Side-chain swaps in a nanobody directed at RecX

The target is the regulatory protein RecX from Vibrionaceae.

Target sequence: MIVRGILTPLIRWPLLLCHYKQELRQKGLDTLLIEQAIEDLDVDWFEICQQAKEKKFSDSLPVDAKEKAKMIRYLQYRGHSMAVIMEILTS

Starting nanobody, numbered sequentially rather than by an antibody scheme: EVQLQASGGGLVQAGGSLRLSCAASGRTRAGLSRAWFRQAPGKEREFVTAIRRHNGRTSYTDSVKGRFTISRDNAKNTVYLEMNSLKPEDTAVYYCATIRSYLLDYTYEVSDAEYWGQGTQVTVSS

The predicted pose of the binder on its target:
Amino acid sequence: MIVRGILTPLIRWPLLLCHYKQELRQKGLDTLLIEQAIEDLDVDWFEICQQAKEKKFSDSLPVDAKEKAKMIRYLQYRGHSMAVIMEILTS
Amino acid sequence: EVQLQASGGGLVQAGGSLRLSCAASGRTRAGLSRAWFRQAPGKEREFVTAIRRHNGRTSYTDSVKGRFTISRDNAKNTVYLEMNSLKPEDTAVYYCATIRSYLLDYTYEVSDAEYWGQGTQVTVSS
Repeated sequence: MIVRGILTPLIRWPLLLCHYKQELRQKGLDTLLIEQAIEDLDVDWFEICQQAKEKKFSDSLPVDAKEKAKMIRYLQYRGHSMAVIMEILTS
Repeated sequence: EVQLQASGGGLVQAGGSLRLSCAASGRTRAGLSRAWFRQAPGKEREFVTAIRRHNGRTSYTDSVKGRFTISRDNAKNTVYLEMNSLKPEDTAVYYCATIRSYLLDYTYEVSDAEYWGQGTQVTVSS
């Protein structure tokens, strides 16, 4: 509920969310409220990662290890967890 | 580009059952989350149920919980809606749609849908 308009674009790019939390912490604000607000949204992190992968690459699974590694590096760069990335790229 | 084909509608007596199918085709979007919406005469199209492409999580509008069940067959890229204990109030055109929302356990709005199938009529007589 709190700051939904601010959180919605940030959850689509987890690296930017991390930066936003650091900025608030530098201003002396407790980031626990942000973390709780994200949890209250009940975000499907698999879907967010899937949409990022589809936008950058395609719907298709990687055809070989080289392509898979490229996709992993990109999705890690955006801040997605390895557990989510591997689920997206194997199924 | 995704194409959705809904089928299985018909006329049934109150208390009866129907099974709707929604087959998806398209090169790039197979396996997207799917939802059923319905539109009764003189009313706005409303959310009924959805199933998420990741982990198969489901959600239902309150009025159908316990009576309707959504399921999927990934090999056929098809989603099913089992409708049991049907009531005259369930009479509507039922639409299948794809959903790209990233929120779990949420009822969805018409604006959350990306691609729509043609409707299939369900009529429940008393």

All structures and binding effects described here are computed estimates that remain to be confirmed by experiment.

1. The first variant carries T28I and G31S in the binder's CDR1, where T28 grazes target D59 and G31 has no lasting contact. It is predicted to bind worse, so the starting sequence remains the working design. No reliable pose emerges, and the sparse original contacts do not explain the loss.

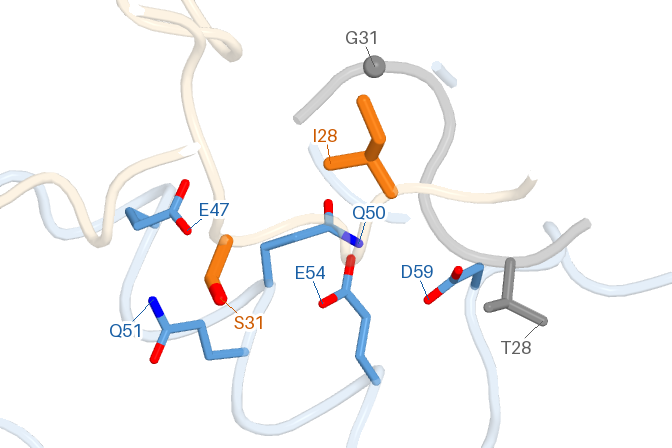
G31S and T28I are overlaid on the earlier pose near target E47, Q51, E54 and D59, with old side chains gray, new ones orange and target residues blue. Here and below, any dashes link polar atoms that lie close in one sampled model; the text goes by what most predictions agree on, which may be fewer bonds.

2. R53Y in CDR2 is paired with Y102N in CDR3. Binder R53 forms salt bridges with target E47 and E54 and rests on Q50, while Y102 lies against target T8, I11, R12, E47 and I48 and shares a backbone hydrogen bond with D44. The pair is computed to be unfavorable. The variant cannot be placed with confidence, but the loss of either a positive charge or a broad packing surface could be responsible.

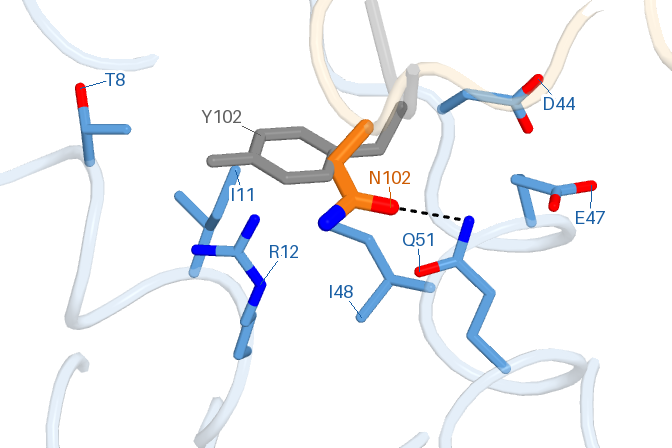
Y102N is shown with target T8, I11, R12, D44, E47 and I48.

3. R53K and R100N replace two binder arginines. R53 pairs with target E47 and E54, and R100 in CDR3 pairs with E54 while packing and hydrogen bonding with Q51. The modelled interaction gets much weaker, leaving no dependable pose. Lysine keeps its charge and asparagine does not, which casts suspicion on R100N, although neither swap is tested alone.

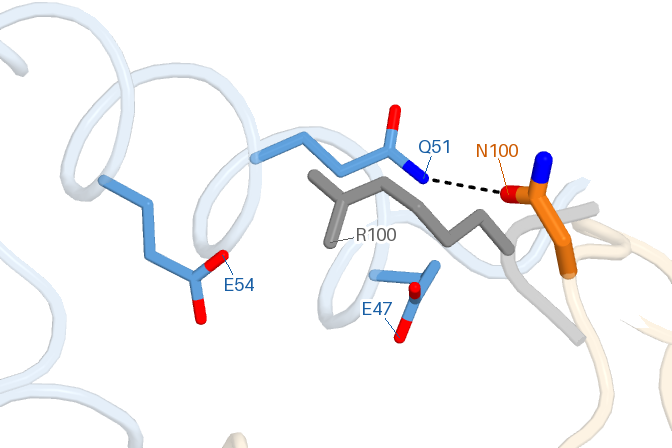
R100N appears beside target E47, Q51 and E54.

4. The next swaps are R52H and R100Q. Binder R52 forms a salt bridge with target D44, and R100 engages target Q51 and E54. By the score, this variant is inferior to the working design. Its placement is uncertain, but two largely neutral side chains would plausibly complement this acidic surface less well than the arginines do.

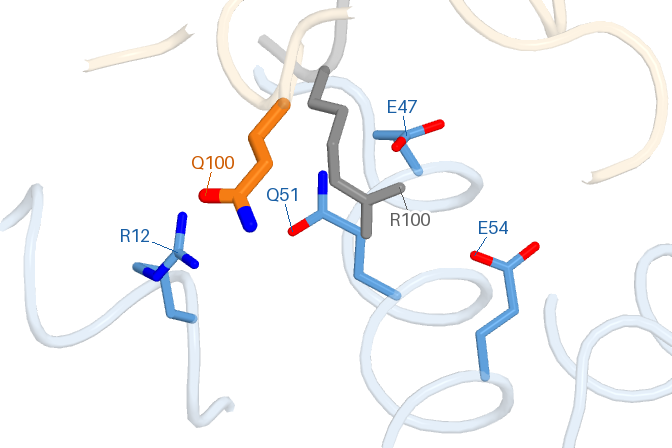
R100Q is drawn with target R12, E47, Q51 and E54.

5. S33H changes a CDR1 residue that only brushes target E47, and H54R changes a CDR2 residue lying against target F46, E47 and Q50. Predicted binding is far worse, and no credible pose is found. Added positive charge is evidently no guarantee of success here. Position 54 may prefer a ring, or histidine may crowd position 33.

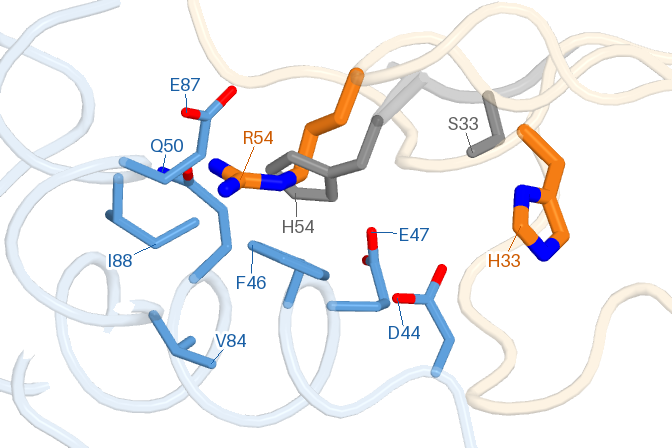
H54R and S33H are overlaid on the earlier pose near target F46, E47, Q50 and E87.

6. T28I returns, now with Y102F. Binder T28 lies at the fringe near target D59, whereas Y102 sits among the helical target residues T8, I11, R12, E47 and I48. The combination is computed to be strongly unfavorable. Without a trustworthy pose, removal of the tyrosine hydroxyl cannot be separated from T28I, which also features in the first variant's decline.

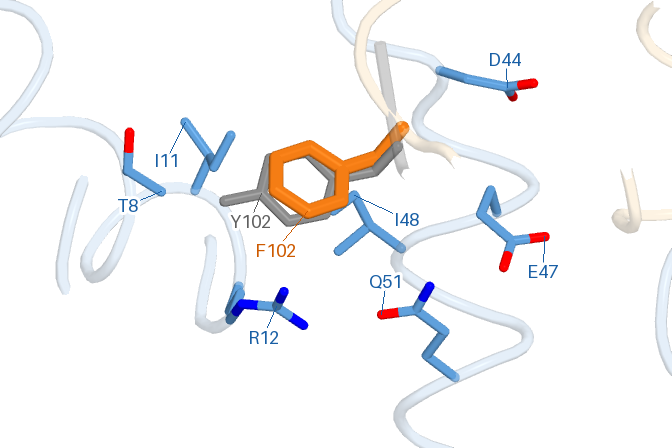
Y102F is shown among target T8, I11, R12, E47, I48 and Q51.

7. H54W and L104Y introduce larger aromatic side chains. Binder H54 contacts target F46, E47 and Q50, and L104 in CDR3 runs along the target loop D42, V43 and D44, with a backbone hydrogen bond to D42. This variant is predicted to bind better and becomes the working design. Both new residues retain the old contacts, while W54 also reaches target E87 and I88 and hydrogen bonds to E47, and Y104 hydrogen bonds to target D44. Each plausibly helps by offering a broad ring together with a donor for a carboxylate. The binder's arginines also rearrange: R53 leaves target E47, Q50 and E54 for the backbone of S91, R100 gains a salt bridge to E47, and R29 gains one to D59.

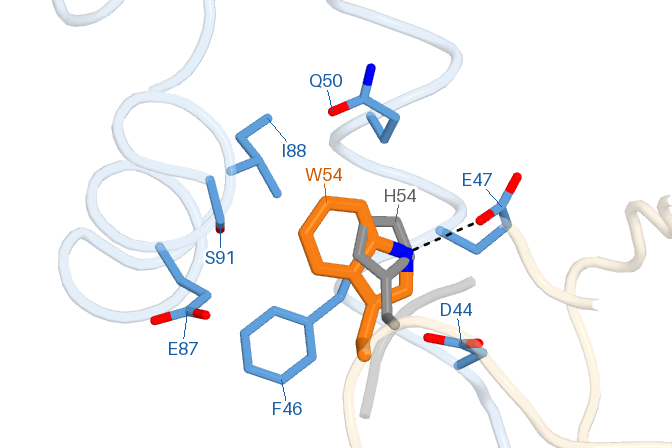
H54W is shown with target F46, E47, Q50, E87 and I88.

8. R29Y in CDR1 accompanies Y102L. Binder R29 holds target D59 through packing, a salt bridge and a hydrogen bond to its backbone. Y102 now rests on target R12, I48 and Q51 and hydrogen bonds to Q51. The modelled interaction gets stronger, and both swaps are carried forward. Y29 lies against target D59 and L61, and binder R27 gains a salt bridge to target E54. L102 loses the hydrogen bond to Q51 but preserves the packing and the backbone link to target D44, and also touches E47. Nonpolar bulk therefore seems sufficient at 102, although either swap could supply the gain.

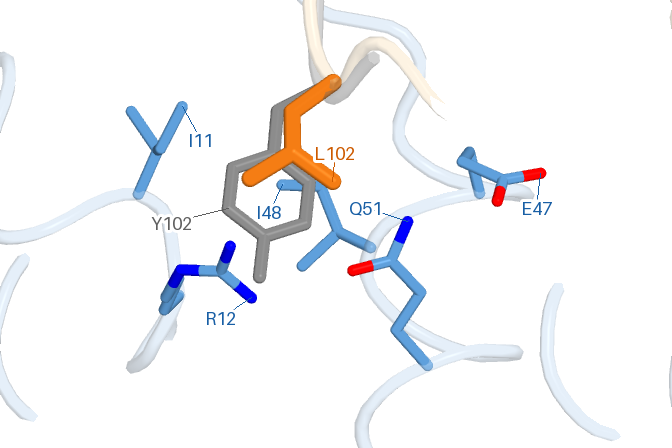
Y102L appears with target I11, R12, E47, I48 and Q51.

9. L102Y and L103R alter neighbors in CDR3. Binder L102 contacts target R12, E47, I48 and Q51, and L103 nestles against target L41 and V43. The result is far inferior by the score and has no well-defined pose. Since earlier designs accommodate Y102, the likelier cause is L103R, which brings a charge to a hydrophobic patch.

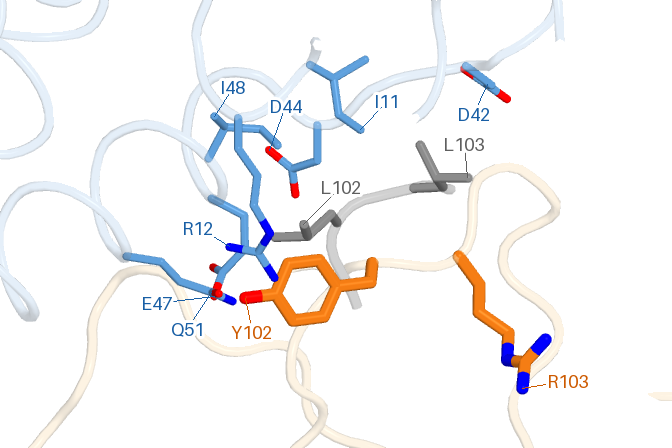
L102Y and L103R are overlaid on the earlier pose near target I11, R12, D42, D44 and I48.

10. G31P is combined with L103F. Binder G31 has no persistent partner, and L103 touches target L41 and V43. The change is computed to be favorable, so both swaps join the working design. F103 covers the same patch and extends to target R4 and I11, while binder D105 gains a salt bridge to R4. Some contacts lapse, namely those of binder R27 with target E54 and L102 with E47, and the hydrogen bond of R100 to Q51. Fuller coverage of the hydrophobic patch is a reasonable explanation, although P31, which also lacks a steady contact, might contribute by stiffening CDR1.

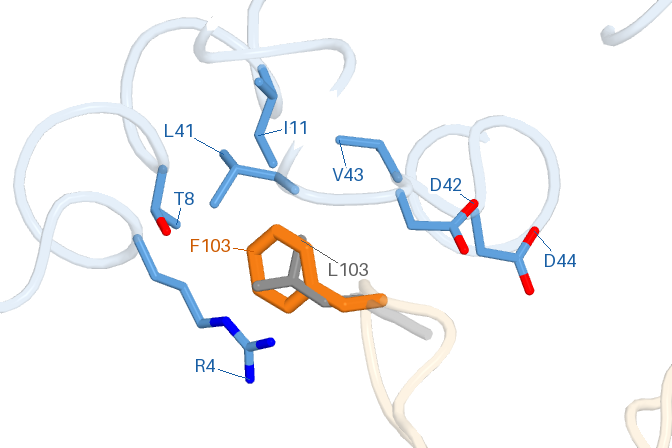
L103F is drawn with target R4, I11, L41 and V43.

11. W54H and Y104R are tried together. Binder W54 lies on target F46, E47, Q50 and I88, Y104 lies along target D42 to D44, and they hydrogen bond to E47 and D44 respectively. The variant is predicted to bind much worse. H54 no longer reaches I88, R104 no longer touches V43, and those hydrogen bonds disappear, as does a salt bridge between binder R27 and target D59. This supports a preference for large, hydrogen-bonding aromatics, even where acidic neighbors might seem to invite arginine.

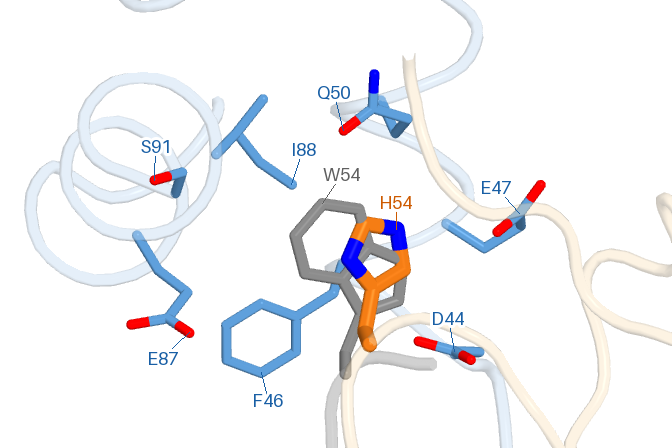
W54H is shown beside target F46, E47, Q50 and I88.

12. Y29F and R52G affect a binder tyrosine that by now only skims target L61 and an arginine paired with target D44. The modelled interaction becomes far weaker. F29 settles against target D59, while G52 makes no stable contact. Loss of the D44 salt bridge is the most direct explanation, and glycine may also loosen CDR2.

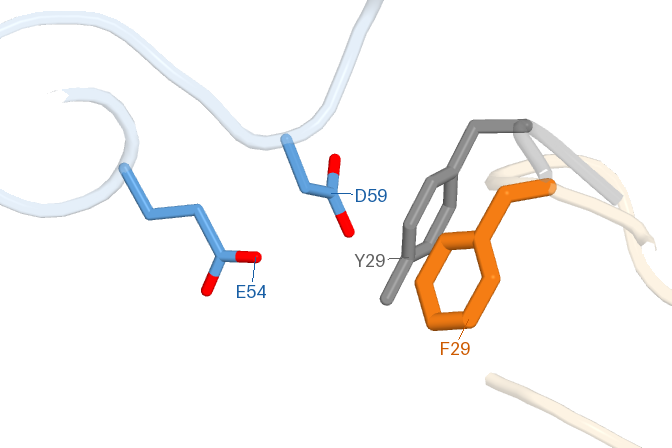
Y29F appears with target E54 and D59.

13. F103L and Y104E modify the stretch of CDR3 in which F103 contacts target R4, I11, L41 and V43, and Y104 follows target D42 to D44. This pair is computed to be highly unfavorable. L103 retains only L41 and V43, and binder D105 loses its salt bridge to target R4. E104 keeps the backbone bond to D42 but sets a negative charge beside target D44. Repulsion and reduced packing probably outweigh the new contacts made by binder Y29 and R100.

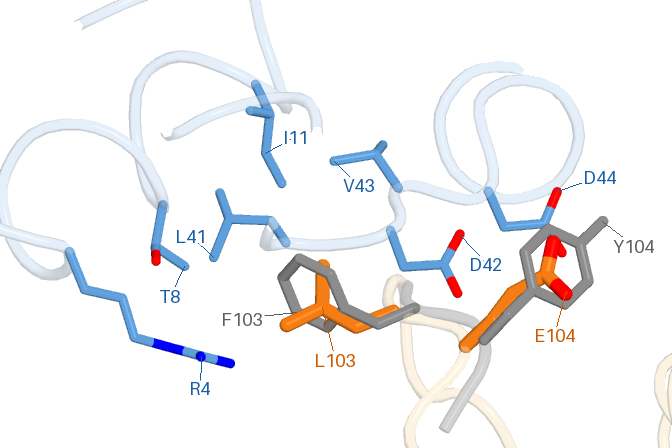
F103L and Y104E are shown with target R4, I11, L41, D42, V43 and D44.

14. R57Q and L102Q introduce two glutamines. In the working design, R57 of CDR2 forms a salt bridge with target D42, and L102 rests on target R12 and I48. The variant is inferior by the score. Q57 has no regular partner, whereas Q102 maintains the packing and adds hydrogen bonds to target R12 and Q51. The missing salt bridge may dominate, or the new bonds may fail to repay the cost of removing an amide from water.

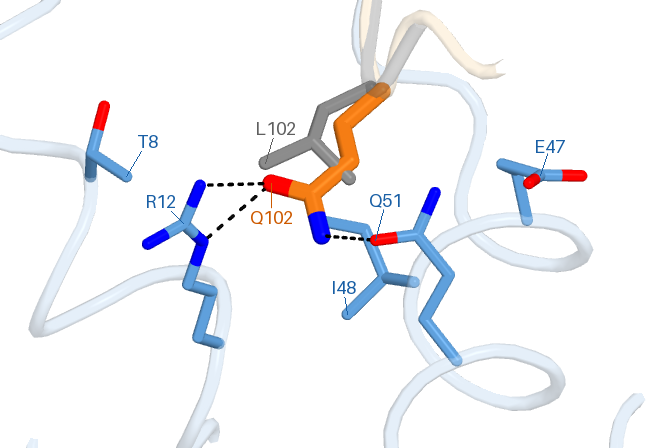
L102Q is drawn with target R12, I48 and Q51.

15. R27H comes with L102S. Binder R27 in CDR1 packs and pairs with target D59, while L102 contacts target R12 and I48 and bonds to the backbone of D44. Binding is predicted to be far worse. H27 disengages, S102 only grazes target E47, and the pose shifts. Binder R53 regains salt bridges to target E47 and E54, but W54 and R100 lose their polar bonds to E47, and F103 leaves target R4. Serine may be too small to seat CDR3, although the lost D59 contact could matter too.

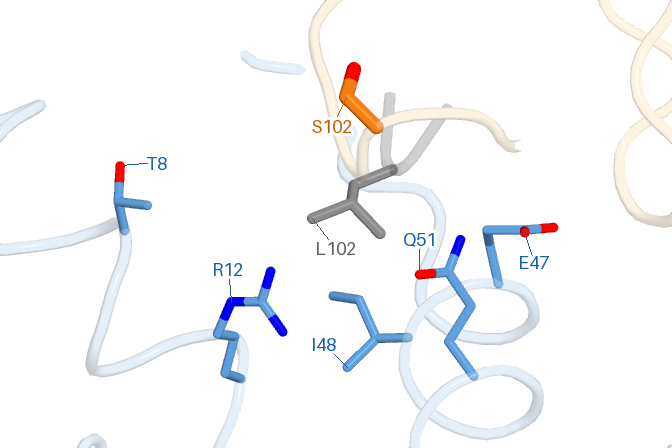
L102S is shown among target T8, R12, E47, I48 and Q51.

16. R53S and R57N shorten two CDR2 side chains, of which R53 hydrogen bonds to the backbone of target S91 and R57 pairs with target D42. The modelled interaction weakens sharply. S53 and N57 make only glancing contact with target D44 and D42 respectively. Binder R27 also loses its salt bridge to target D59, and W54 its hydrogen bond to E47. The replacements probably lack the reach and charge that suit this surface.

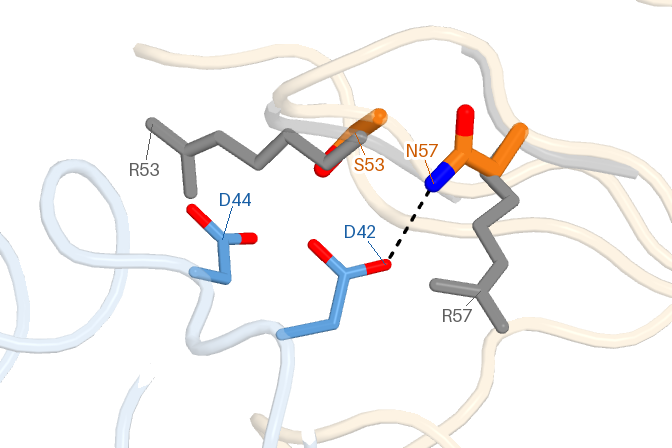
R53S and R57N appear near target D42 and D44, with the old binder overlaid on the new pose.

17. Y29F is paired with S101D in CDR3. Both original residues make marginal contact, Y29 with target L61 and S101 with target D44 and E47. The variant is computed to be very unfavorable and yields no reliable pose. An aspartate would plausibly repel those target carboxylates, but Y29F occurs only in variants with large predicted losses and may share the blame.

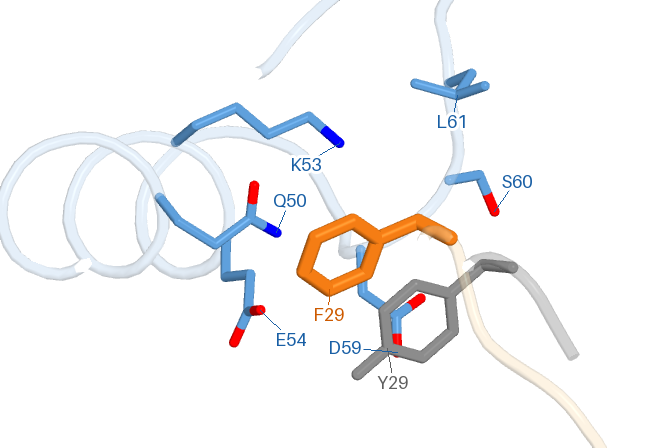
Y29F is overlaid on the earlier pose near target E54, D59, S60 and L61.

The best design overall is variant 10, which carries R29Y, G31P, H54W, Y102L, L103F and L104Y. It is predicted to bind far better than the starting nanobody, and its interface is modelled with confidence.

Final sequence: EVQLQASGGGLVQAGGSLRLSCAASGRTYAPLSRAWFRQAPGKEREFVTAIRRWNGRTSYTDSVKGRFTISRDNAKNTVYLEMNSLKPEDTAVYYCATIRSLFYDYTYEVSDAEYWGQGTQVTVSS

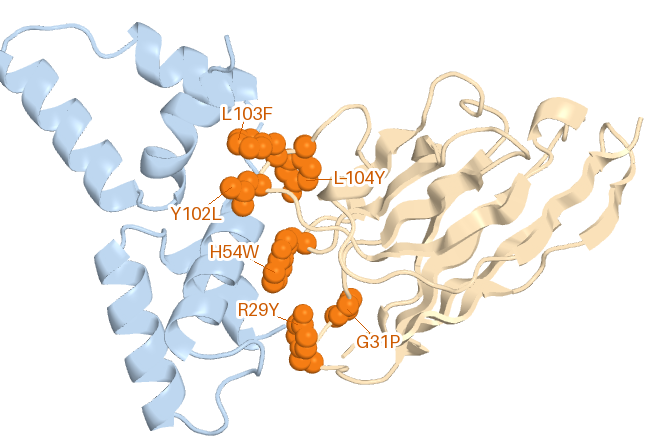
The whole final complex is shown with the target pale blue, the binder pale orange and side chains that differ from the start as orange spheres.

For this target, the predictions favor a CDR3 that makes backbone hydrogen bonds to target D42 and D44 and packs substantial side chains around them. Leucine suits binder position 102, against target R12 and I48. Phenylalanine suits 103, on the patch formed by target R4, I11, L41 and V43. Large aromatics that can donate a hydrogen bond are favored at 104 and 54, with tyrosine meeting target D44 and tryptophan meeting E47. Because the swaps come in pairs, these individual preferences remain inferences.

Around this core, the predictions favor keeping the binder's arginines: R27 for target D59, R52 for D44, R57 for D42, R100 for E47 and E54, and R53 for the backbone of S91. Binder D105 supplies the opposite charge for target R4. The predictions argue against replacing those arginines with shorter neutral residues, placing acids at binder positions 101 or 104, or putting serine or an amide side chain at 102. Variants with arginine at 54, 103 or 104 are also computed to be strongly unfavorable, so positive charge appears to serve best around the aromatic and hydrophobic contacts rather than in their place.